# Mutations in a nanobody against an Amycolatopsis STAS domain

Target, a STAS domain-containing protein from Amycolatopsis: MTEDQWLPLSGSVVETIIQLHVRKEPGATVVSVEGEVDLLTAPRLAAVLTEQADGPAGLLVADLSTVDFFGAAGLEALAQAQRRAVRAGVSFRLVAGPQVRRLLSLLQSEQPLHVYESLAEAIG

Starting nanobody, numbered sequentially rather than by an antibody scheme: QVQLQESGGGLVQPGGSLRLSCAASGSISSFAAVGWYRQPPGKQREWVATIFRSGDTMYADSVKGRFAISRDNAKNTVYLQMNDLKPEDTAVYYCNAFNRGDESWGQGTQVTVSS

Predicted starting complex, target first:
Amino acid sequence: MTEDQWLPLSGSVVETIIQLHVRKEPGATVVSVEGEVDLLTAPRLAAVLTEQADGPAGLLVADLSTVDFFGAAGLEALAQAQRRAVRAGVSFRLVAGPQVRRLLSLLQSEQPLHVYESLAEAIG
Amino acid sequence: QVQLQESGGGLVQPGGSLRLSCAASGSISSFAAVGWYRQPPGKQREWVATIFRSGDTMYADSVKGRFAISRDNAKNTVYLQMNDLKPEDTAVYYCNAFNRGDESWGQGTQVTVSS
Repeated sequence: MTEDQWLPLSGSVVETIIQLHVRKEPGATVVSVEGEVDLLTAPRLAAVLTEQADGPAGLLVADLSTVDFFGAAGLEALAQAQRRAVRAGVSFRLVAGPQVRRLLSLLQSEQPLHVYESLAEAIG
Repeated sequence: QVQLQESGGGLVQPGGSLRLSCAASGSISSFAAVGWYRQPPGKQREWVATIFRSGDTMYADSVKGRFAISRDNAKNTVYLQMNDLKPEDTAVYYCNAFNRGDESWGQGTQVTVSS
């Protein structure tokens, strides 16, 4: 599979706060998140994850290991991505450190999120 | 570049309703996301609601259950139905449409919730 580096969205204040990098691997799409996920930026994260869940790969990974800040609005973005992935028949996995994982424990969702400590474990 | 124009703002009493419209000069179905942000007086712009290309919707916690976003692709228009309005909903409301490498903002419409 040809690996594409997904460049940050340009042309707005929102892009200076969050950067989203999409990498396509055999059987998986990885979305790496840098910067801040908050009330301003969460829709950008959700849109990218939703678009990738409709793609051909059977596995979507959101890599949150390098975020600078992850607030409650980010939880809603992940929940939306999970709902879309379930409808599309795509597995959705997260890479998250301890602080983000503690925040994730506050989600009240029927579809559980699968969280890993490293990208290697998430891809399997 | 697609141009966005908001309408439907105004003065309303607490508990009241308004419907905002965001009319686009081109196809809004070409964007990954179309939605609403708001800027309360003296505060930073914050996200309110989004409708994705897929038709899925997402809302900020502060408006869940009170606001509903919808889309009419034939009219290139996105709507925000705002019910049970509260003084803290007072803000300039902005429409935003975004895709990879492309983003448009409207000029904004004022919503004032005051007794």

All structures and outcomes here come from computational prediction, not measurement, and real binding may differ.

## Round 1: Arg53→Asn, Asp56→Ser, Asn99→Gly, Arg100→Leu

Under these four binder mutations, predicted binding is much worse, and the starting design remains the template. In its CDR2, Arg53 forms a salt bridge with target Glu51, while Asp56 pairs with target Arg87 and hydrogen-bonds to Gln80. In CDR3, Arg100 rests against target Trp6 and Asn99 has no steady partner. The variant cannot be placed reliably on the target, perhaps because neutral side chains cannot sustain the CDR2 ion pairs.

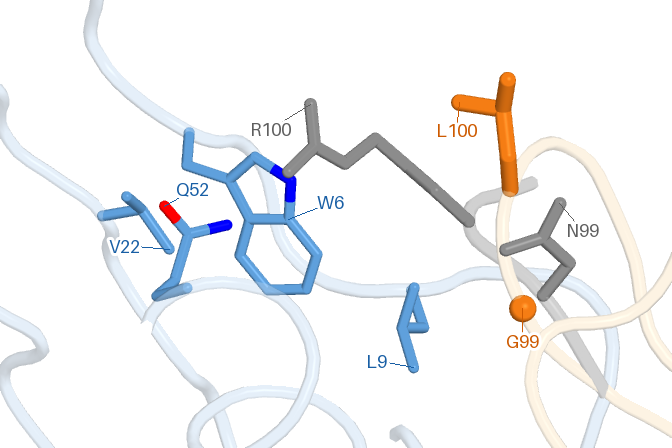
Arg100→Leu and Asn99→Gly overlaid on the earlier pose with target Trp6, Leu9, Val22 and Gln52, old side chains in gray, new in orange and target residues in blue. Each close-up shows one of several predicted models, with close polar atoms joined by dashes; the text counts only contacts that most of the models share.

## Round 2: Ala32→Leu, Asp56→Ser, Asn99→Gly, Arg100→Leu

Set against the template, this combination is predicted to bind far more weakly and is dropped. Binder Arg53 is retained, but no dependable pose emerges. Leucine adds bulk at CDR1 position 32, where alanine lies against target Glu51, and serine again removes the charge facing target Arg87. Their effects cannot be separated from the CDR3 changes.

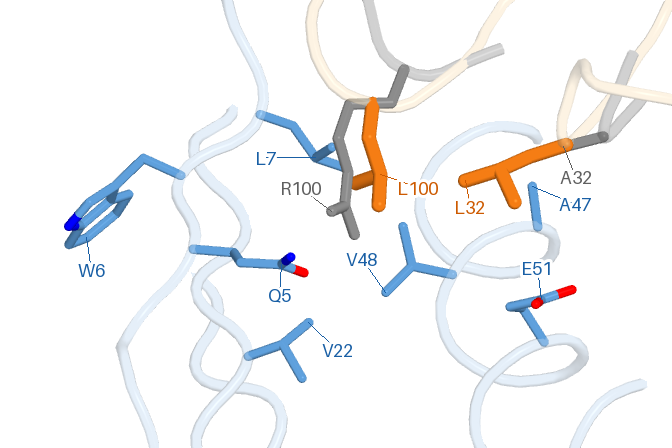
Arg100→Leu and Ala32→Leu with target Trp6, Val22, Ala47, Val48 and Glu51.

## Round 3: Ala32→Tyr, Arg53→Asn

In this variant, modelled recognition is much poorer than in the template, which stays. Both binder positions originally contact Glu51 on a target helix. Tyrosine may crowd that spot while asparagine gives up the complementary charge, but the pose is too uncertain to tell.

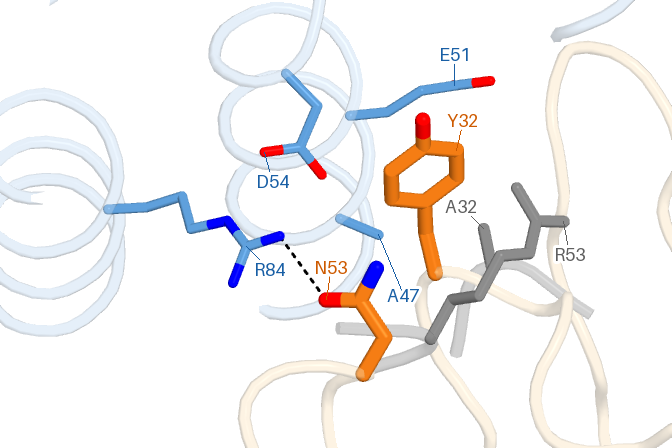
Ala32→Tyr and Arg53→Asn with target Ala47, Glu51, Asp54 and Arg84.

## Round 4: Ala32→Leu, Arg53→Ser, Met58→Tyr, Arg100→Pro

Under these mutations, expected binding falls sharply, and none is kept. Binder Met58, in CDR2, spans two target helices, touching Pro43 and Ala46 on one and Glu76, Ala77 and Gln80 on the other. A rigid ring may fit there less readily than flexible methionine. The Arg53 charge also disappears and proline constrains CDR3, so the lack of a credible pose has several possible causes.

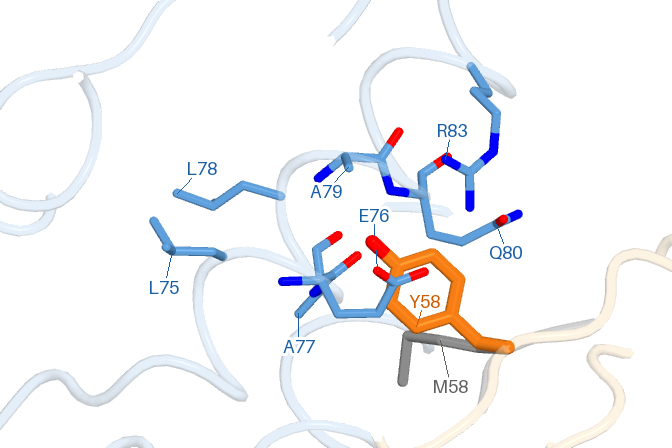
Met58→Tyr overlaid on the earlier pose with target Glu76, Ala77, Gln80 and Arg83.

## Round 5: Arg53→Thr, Phe98→Leu

Compared with the template, this pair is computed to be far worse and is discarded. Binder Phe98, in CDR3, lies against target Arg44 and Ala47. Leucine remains hydrophobic but lacks the broad aromatic face, and threonine cannot form a salt bridge with target Glu51. No well-defined complex results.

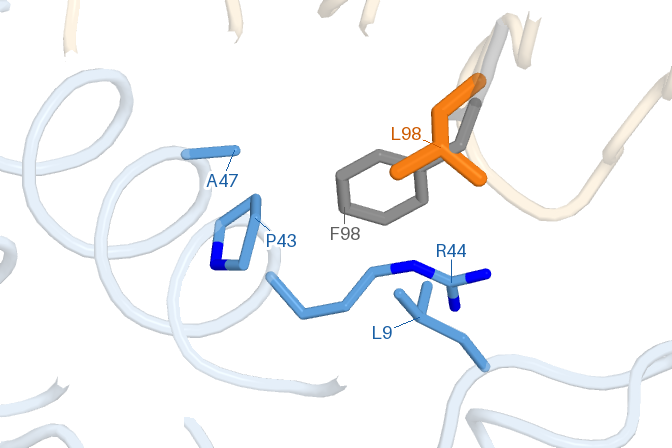
Phe98→Leu overlaid on the earlier pose with target Leu9, Pro43, Arg44 and Ala47.

## Round 6: Tyr59→Arg, Phe98→Leu

In this variant, predicted recognition is far poorer, leaving the template unchanged. Binder Tyr59, in CDR2, only grazes target Glu76. Arginine might complement that acid, yet the pose is again unresolved. The shared loss of binder Phe98 in rounds 5 and 6 suggests, without isolating it, that the ring matters.

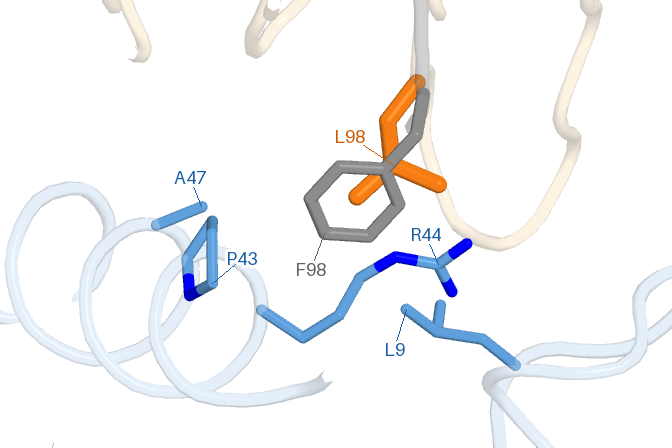
Phe98→Leu overlaid on the earlier pose beside target Leu9, Pro43, Arg44 and Ala47.

## Round 7: Gly101→Asn, Glu103→Asp

Under these CDR3 mutations, predicted binding is much better, and the variant becomes the template. Binder Asp103 preserves the glutamate's salt bridge with target Arg44, adds a hydrogen bond to target Ser12 and lies against Glu15 despite their like charges. Asn101 brushes target Leu9, where glycine had no steady contact.

Elsewhere, binder Phe98 gains target Val48, while framework Tyr37 loses its hydrogen bond to the backbone of target Leu40. The shorter acid may draw CDR3 closer and replacing glycine may steady the loop, but the credit belongs to the pair.

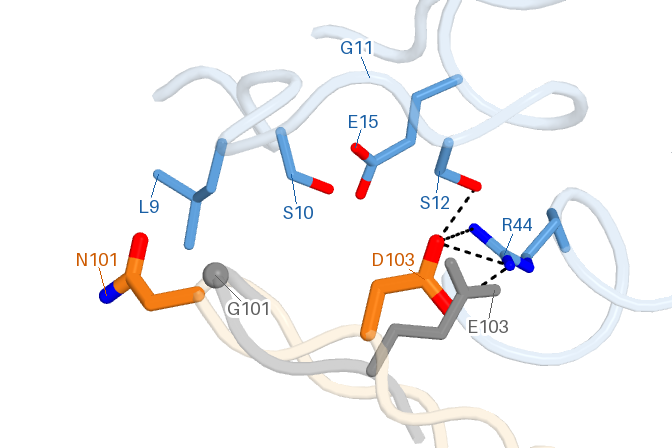
Glu103→Asp and Gly101→Asn with target Leu9, Ser12, Glu15 and Arg44.

## Round 8: Ala32→Leu, Thr57→Asn

Against the new template, this pair is expected to bind far less well and is rejected. Binder Ala32 touches target Trp6 and Glu51, and Thr57 in CDR2 skims target Gln80; neither replacement holds a steady contact. The pose shifts, taking binder Phe98 and Arg100 off target Trp6 and breaking a salt bridge between Arg100 and target Asp4. These uncompensated losses may explain the decline.

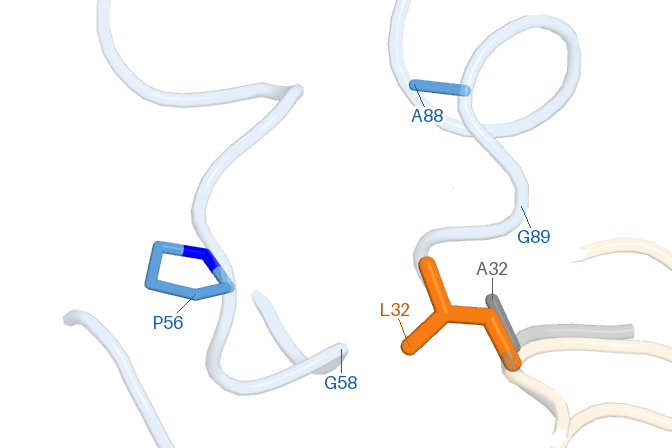
Ala32→Leu, with the old binder overlaid on the new pose, near target Pro56, Gly58, Ala88 and Gly89.

## Round 9: Ala32→Leu, Ser54→Asn

In this variant, computed recognition is much poorer, so the template stands. Binder Leu32 keeps target Glu51 but loses Trp6. In CDR2, Ser54 rests on target Arg84, whereas asparagine only grazes Arg84 and Thr50.

The pose moves, and binder Phe98 and Arg100 lose the same contacts as in round 8. Binder Trp105 gains target Ser10, and Arg100 now meets target Val22 and Val48, nonpolar neighbors that plausibly suit its charge poorly.

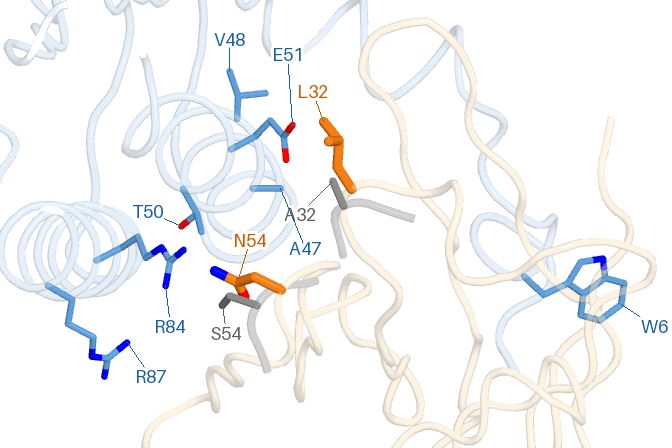
Ala32→Leu and Ser54→Asn with target Trp6, Thr50, Glu51 and Arg84.

## Round 10: Ser54→Trp, Asn96→Ile, Phe98→Pro, Asp103→Gly

Under these mutations, modelled binding is far worse, and the template is retained. Proline removes the binder's ring from target Trp6, Arg44, Ala47 and Val48, and glycine removes the acid paired with Arg44. Isoleucine replaces a CDR3 residue that just reaches Arg44, while tryptophan adds bulk beside target Arg84. Any of these could contribute to the absence of a reliable pose.

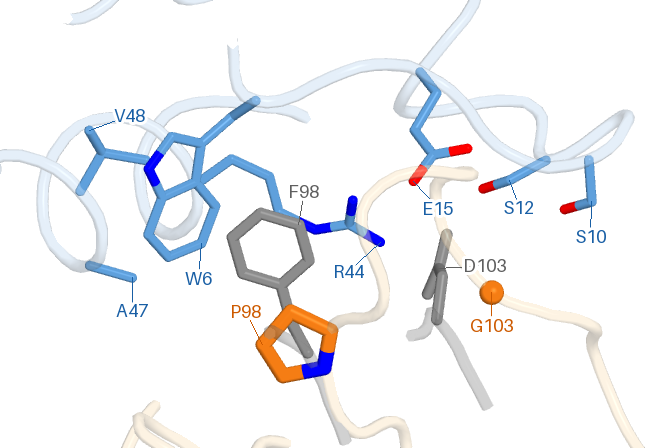
Phe98→Pro and Asp103→Gly overlaid on the earlier pose with target Ser12, Glu15, Arg44, Ala47 and Val48.

## Round 11: Ala32→Leu, Thr50→Ser, Ser54→Asn, Arg100→Leu

Relative to the template, this set is predicted to bind better, and all four mutations are carried forward. The pose shifts, and binder Leu100 settles on Leu20 in a target strand, giving up arginine's contacts with Asp4 and Trp6. Binder Leu32 touches target Glu51 but not Trp6, and Asn54 rests on target Arg84. Binder position 50, in CDR2, still only brushes target Pro43.

Binder Asp56 gains a salt bridge with target Arg84, and its hydrogen bond to Gln80 gives way to one from the backbone of binder Thr57. Binder Met58 loses target Pro43 and Ala46.

This design differs from round 9 only by Thr50→Ser and Arg100→Leu, so together they account for the reversal. Leucine probably suits the nonpolar surface that position 100 faces after the shift, though it brings no evident benefit in rounds 1 and 2.

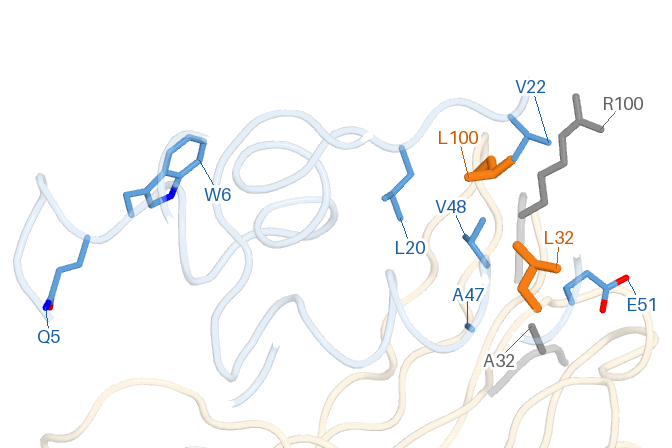
Arg100→Leu and Ala32→Leu with target Trp6, Leu20, Val22, Val48 and Glu51.

## Round 12: Leu32→Tyr, Arg53→Ser, Asp56→Gly, Phe98→Leu

In this variant, expected recognition is far poorer than in the template, and it is set aside. The binder loses the charges paired with target Glu51, Arg84 and Arg87, along with the ring covering target Arg44, Ala47 and Val48. Tyrosine also adds bulk beside Glu51. The pose becomes indeterminate, with no single cause identifiable.

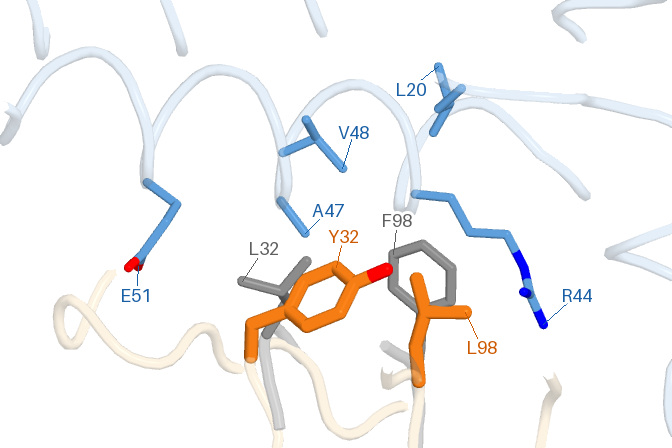
Leu32→Tyr and Phe98→Leu overlaid on the earlier pose with target Arg44, Ala47, Val48 and Glu51.

## Round 13: Asn54→Pro, Phe98→Gly

Under this pair, predicted binding drops steeply, and the template holds. Glycine leaves no side chain to cover target Arg44, Ala47 and Val48, while proline may distort CDR2 where binder Asn54 meets target Arg84. No trustworthy pose is available to distinguish these explanations.

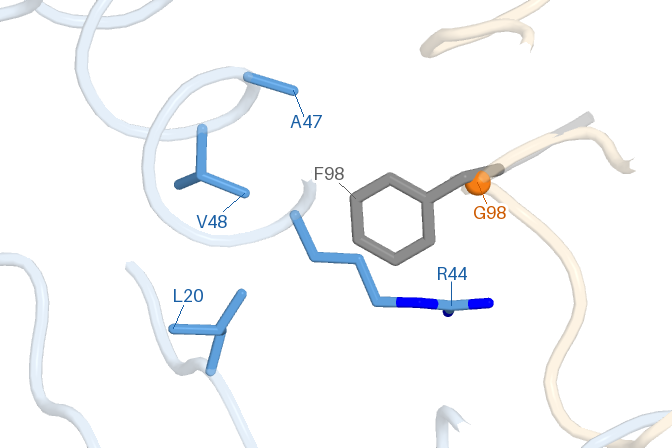
Phe98→Gly overlaid on the earlier pose with target Leu20, Arg44, Ala47 and Val48.

## Round 14: Ala33→Gly, Asp102→Thr

Compared with the template, this pair is computed to bind better and takes its place. In CDR1, glycine gives up alanine's marginal contact with target Ala47. In CDR3, Asp102 skims target Glu15, and neutral threonine lightly touches both Glu15 and Arg44.

Binder Leu32 gains target Ala47 and Val48, and Phe52 gains target Pro43. Meanwhile, binder Asp56 loses its salt bridge with target Arg87, Phe98 loses target Val48, and Trp105 loses target Val14. Less repulsion near Glu15 and more room for CDR1 to settle could both contribute.

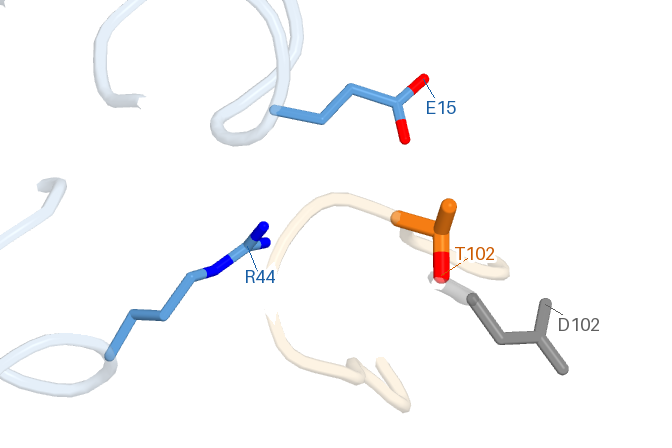
Asp102→Thr with target Glu15 and Arg44.

## Round 15: Asp56→Tyr, Phe98→His

In this variant, modelled recognition is much poorer, and the template remains. Tyrosine cannot reproduce the salt bridge from binder Asp56 to target Arg84. Histidine keeps a ring facing target Arg44 and Ala47, but a smaller, more polar one. Either change might explain why no convincing pose is found.

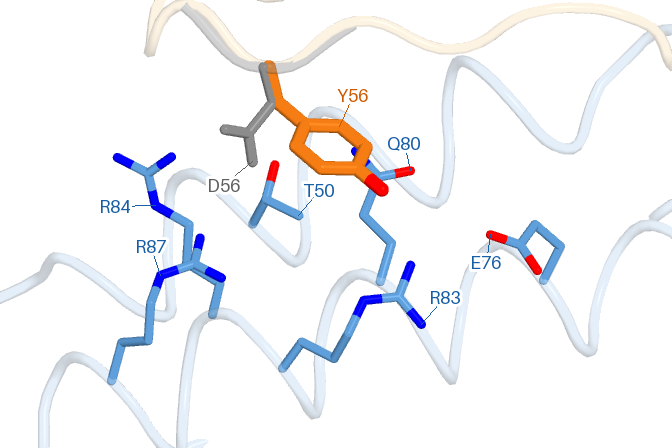
Asp56→Tyr overlaid on the earlier pose with target Gln80, Arg83, Arg84 and Arg87.

## Round 16: Ser50→Val, Arg53→Asn

Under these mutations, predicted binding is worse, though less severely than in the other rejected variants, and the template stays. Binder Val50 contacts target Pro43 more fully than serine does, but Asn53 loses the salt bridge with target Glu51 and finds no other partner.

Binder Phe52 leaves target Pro43, and Asp103 loses a backbone hydrogen bond to target Glu15. Framework Arg45, Glu46 and Trp47 gain contacts with the target's Leu39–Leu40 loop. The complex can thus form without Arg53, although the lost ion pair plausibly contributes to the decline.

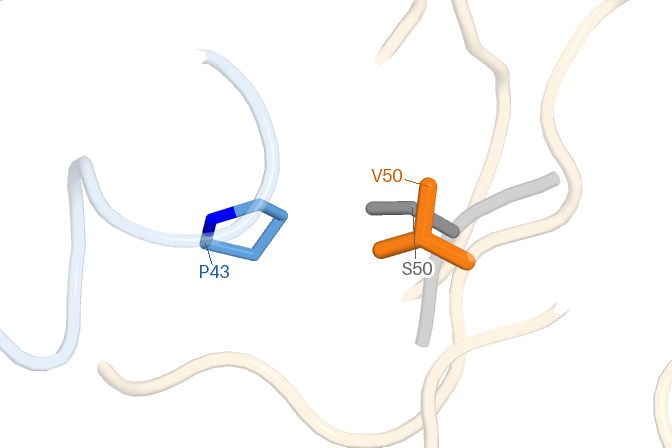
Ser50→Val with target Pro43.

## Round 17: Asn101→Pro, Asp103→Lys

Against the template, this pair is expected to bind far more weakly and is not adopted. Binder Asn101 lies against target Gln19 and hydrogen-bonds to the Leu20 backbone, while Asp103 hydrogen-bonds with target Glu15 and pairs with Arg44. The variant takes a different pose in which neither replacement has a steady contact. Proline lacks hydrogen-bond donors, and lysine likely repels Arg44.

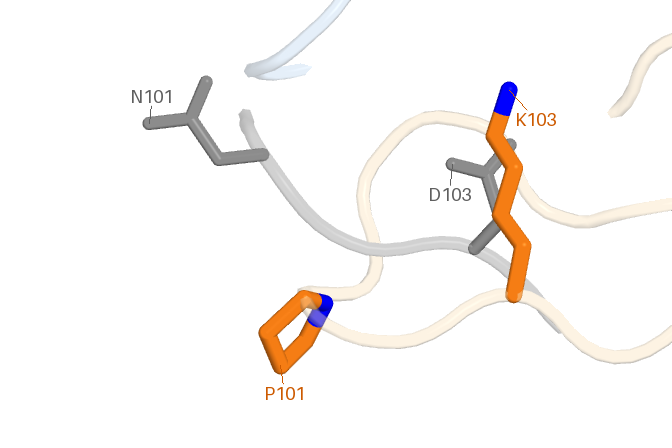
Asn101→Pro and Asp103→Lys, with the old binder overlaid on the new pose and no target residue close enough to draw.

## What the predictions favor

The best design is the round 14 template, which has a confidently modelled interface and is predicted to bind far better than the start. It carries Ala32→Leu, Ala33→Gly, Thr50→Ser, Ser54→Asn, Arg100→Leu, Gly101→Asn, Asp102→Thr and Glu103→Asp.

Final sequence: QVQLQESGGGLVQPGGSLRLSCAASGSISSFLGVGWYRQPPGKQREWVASIFRNGDTMYADSVKGRFAISRDNAKNTVYLQMNDLKPEDTAVYYCNAFNLNTDSWGQGTQVTVSS

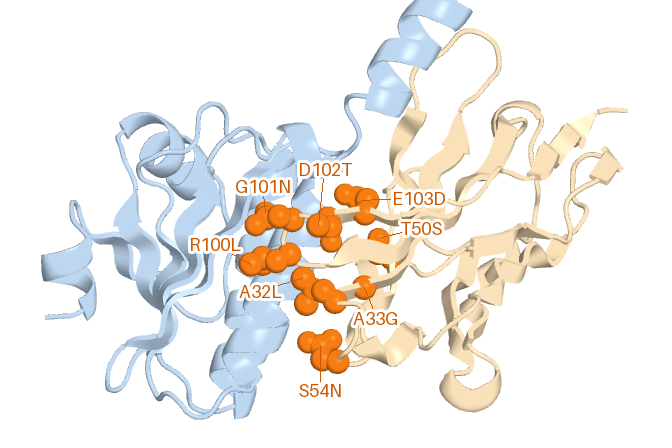
The final complex, with the target pale blue, the binder pale orange and side chains that differ from the start as orange spheres.

Because mutations always come in groups, preferences at single positions are inferences. The predictions favor hydrophobic coverage of the target helix from Pro43 to Val48, supplied by binder Leu32, Phe52, Met58, Phe98 and framework Trp47. Binder Leu100 extends this to target Leu20 and Val22, and Tyr37 holds target Leu40. Leucine at 32 and 100 depends on context, succeeding only alongside the other round 11 changes.

Around this core, the favored charges are complementary: binder Arg53 for target Glu51, Asp56 for target Arg84, and the short acid Asp103 for target Arg44. Neutral polar side chains suit the edges, with binder Asn54 bonding to target Thr50, Asn101 to the target Leu20 backbone, and Thr102 lying near target Glu15.

The predictions argue against removing or reversing these paired charges, placing tyrosine at binder position 32, or introducing proline into the contacting loops. They also favor keeping Phe98, since every variant that replaces it lacks a reliable pose.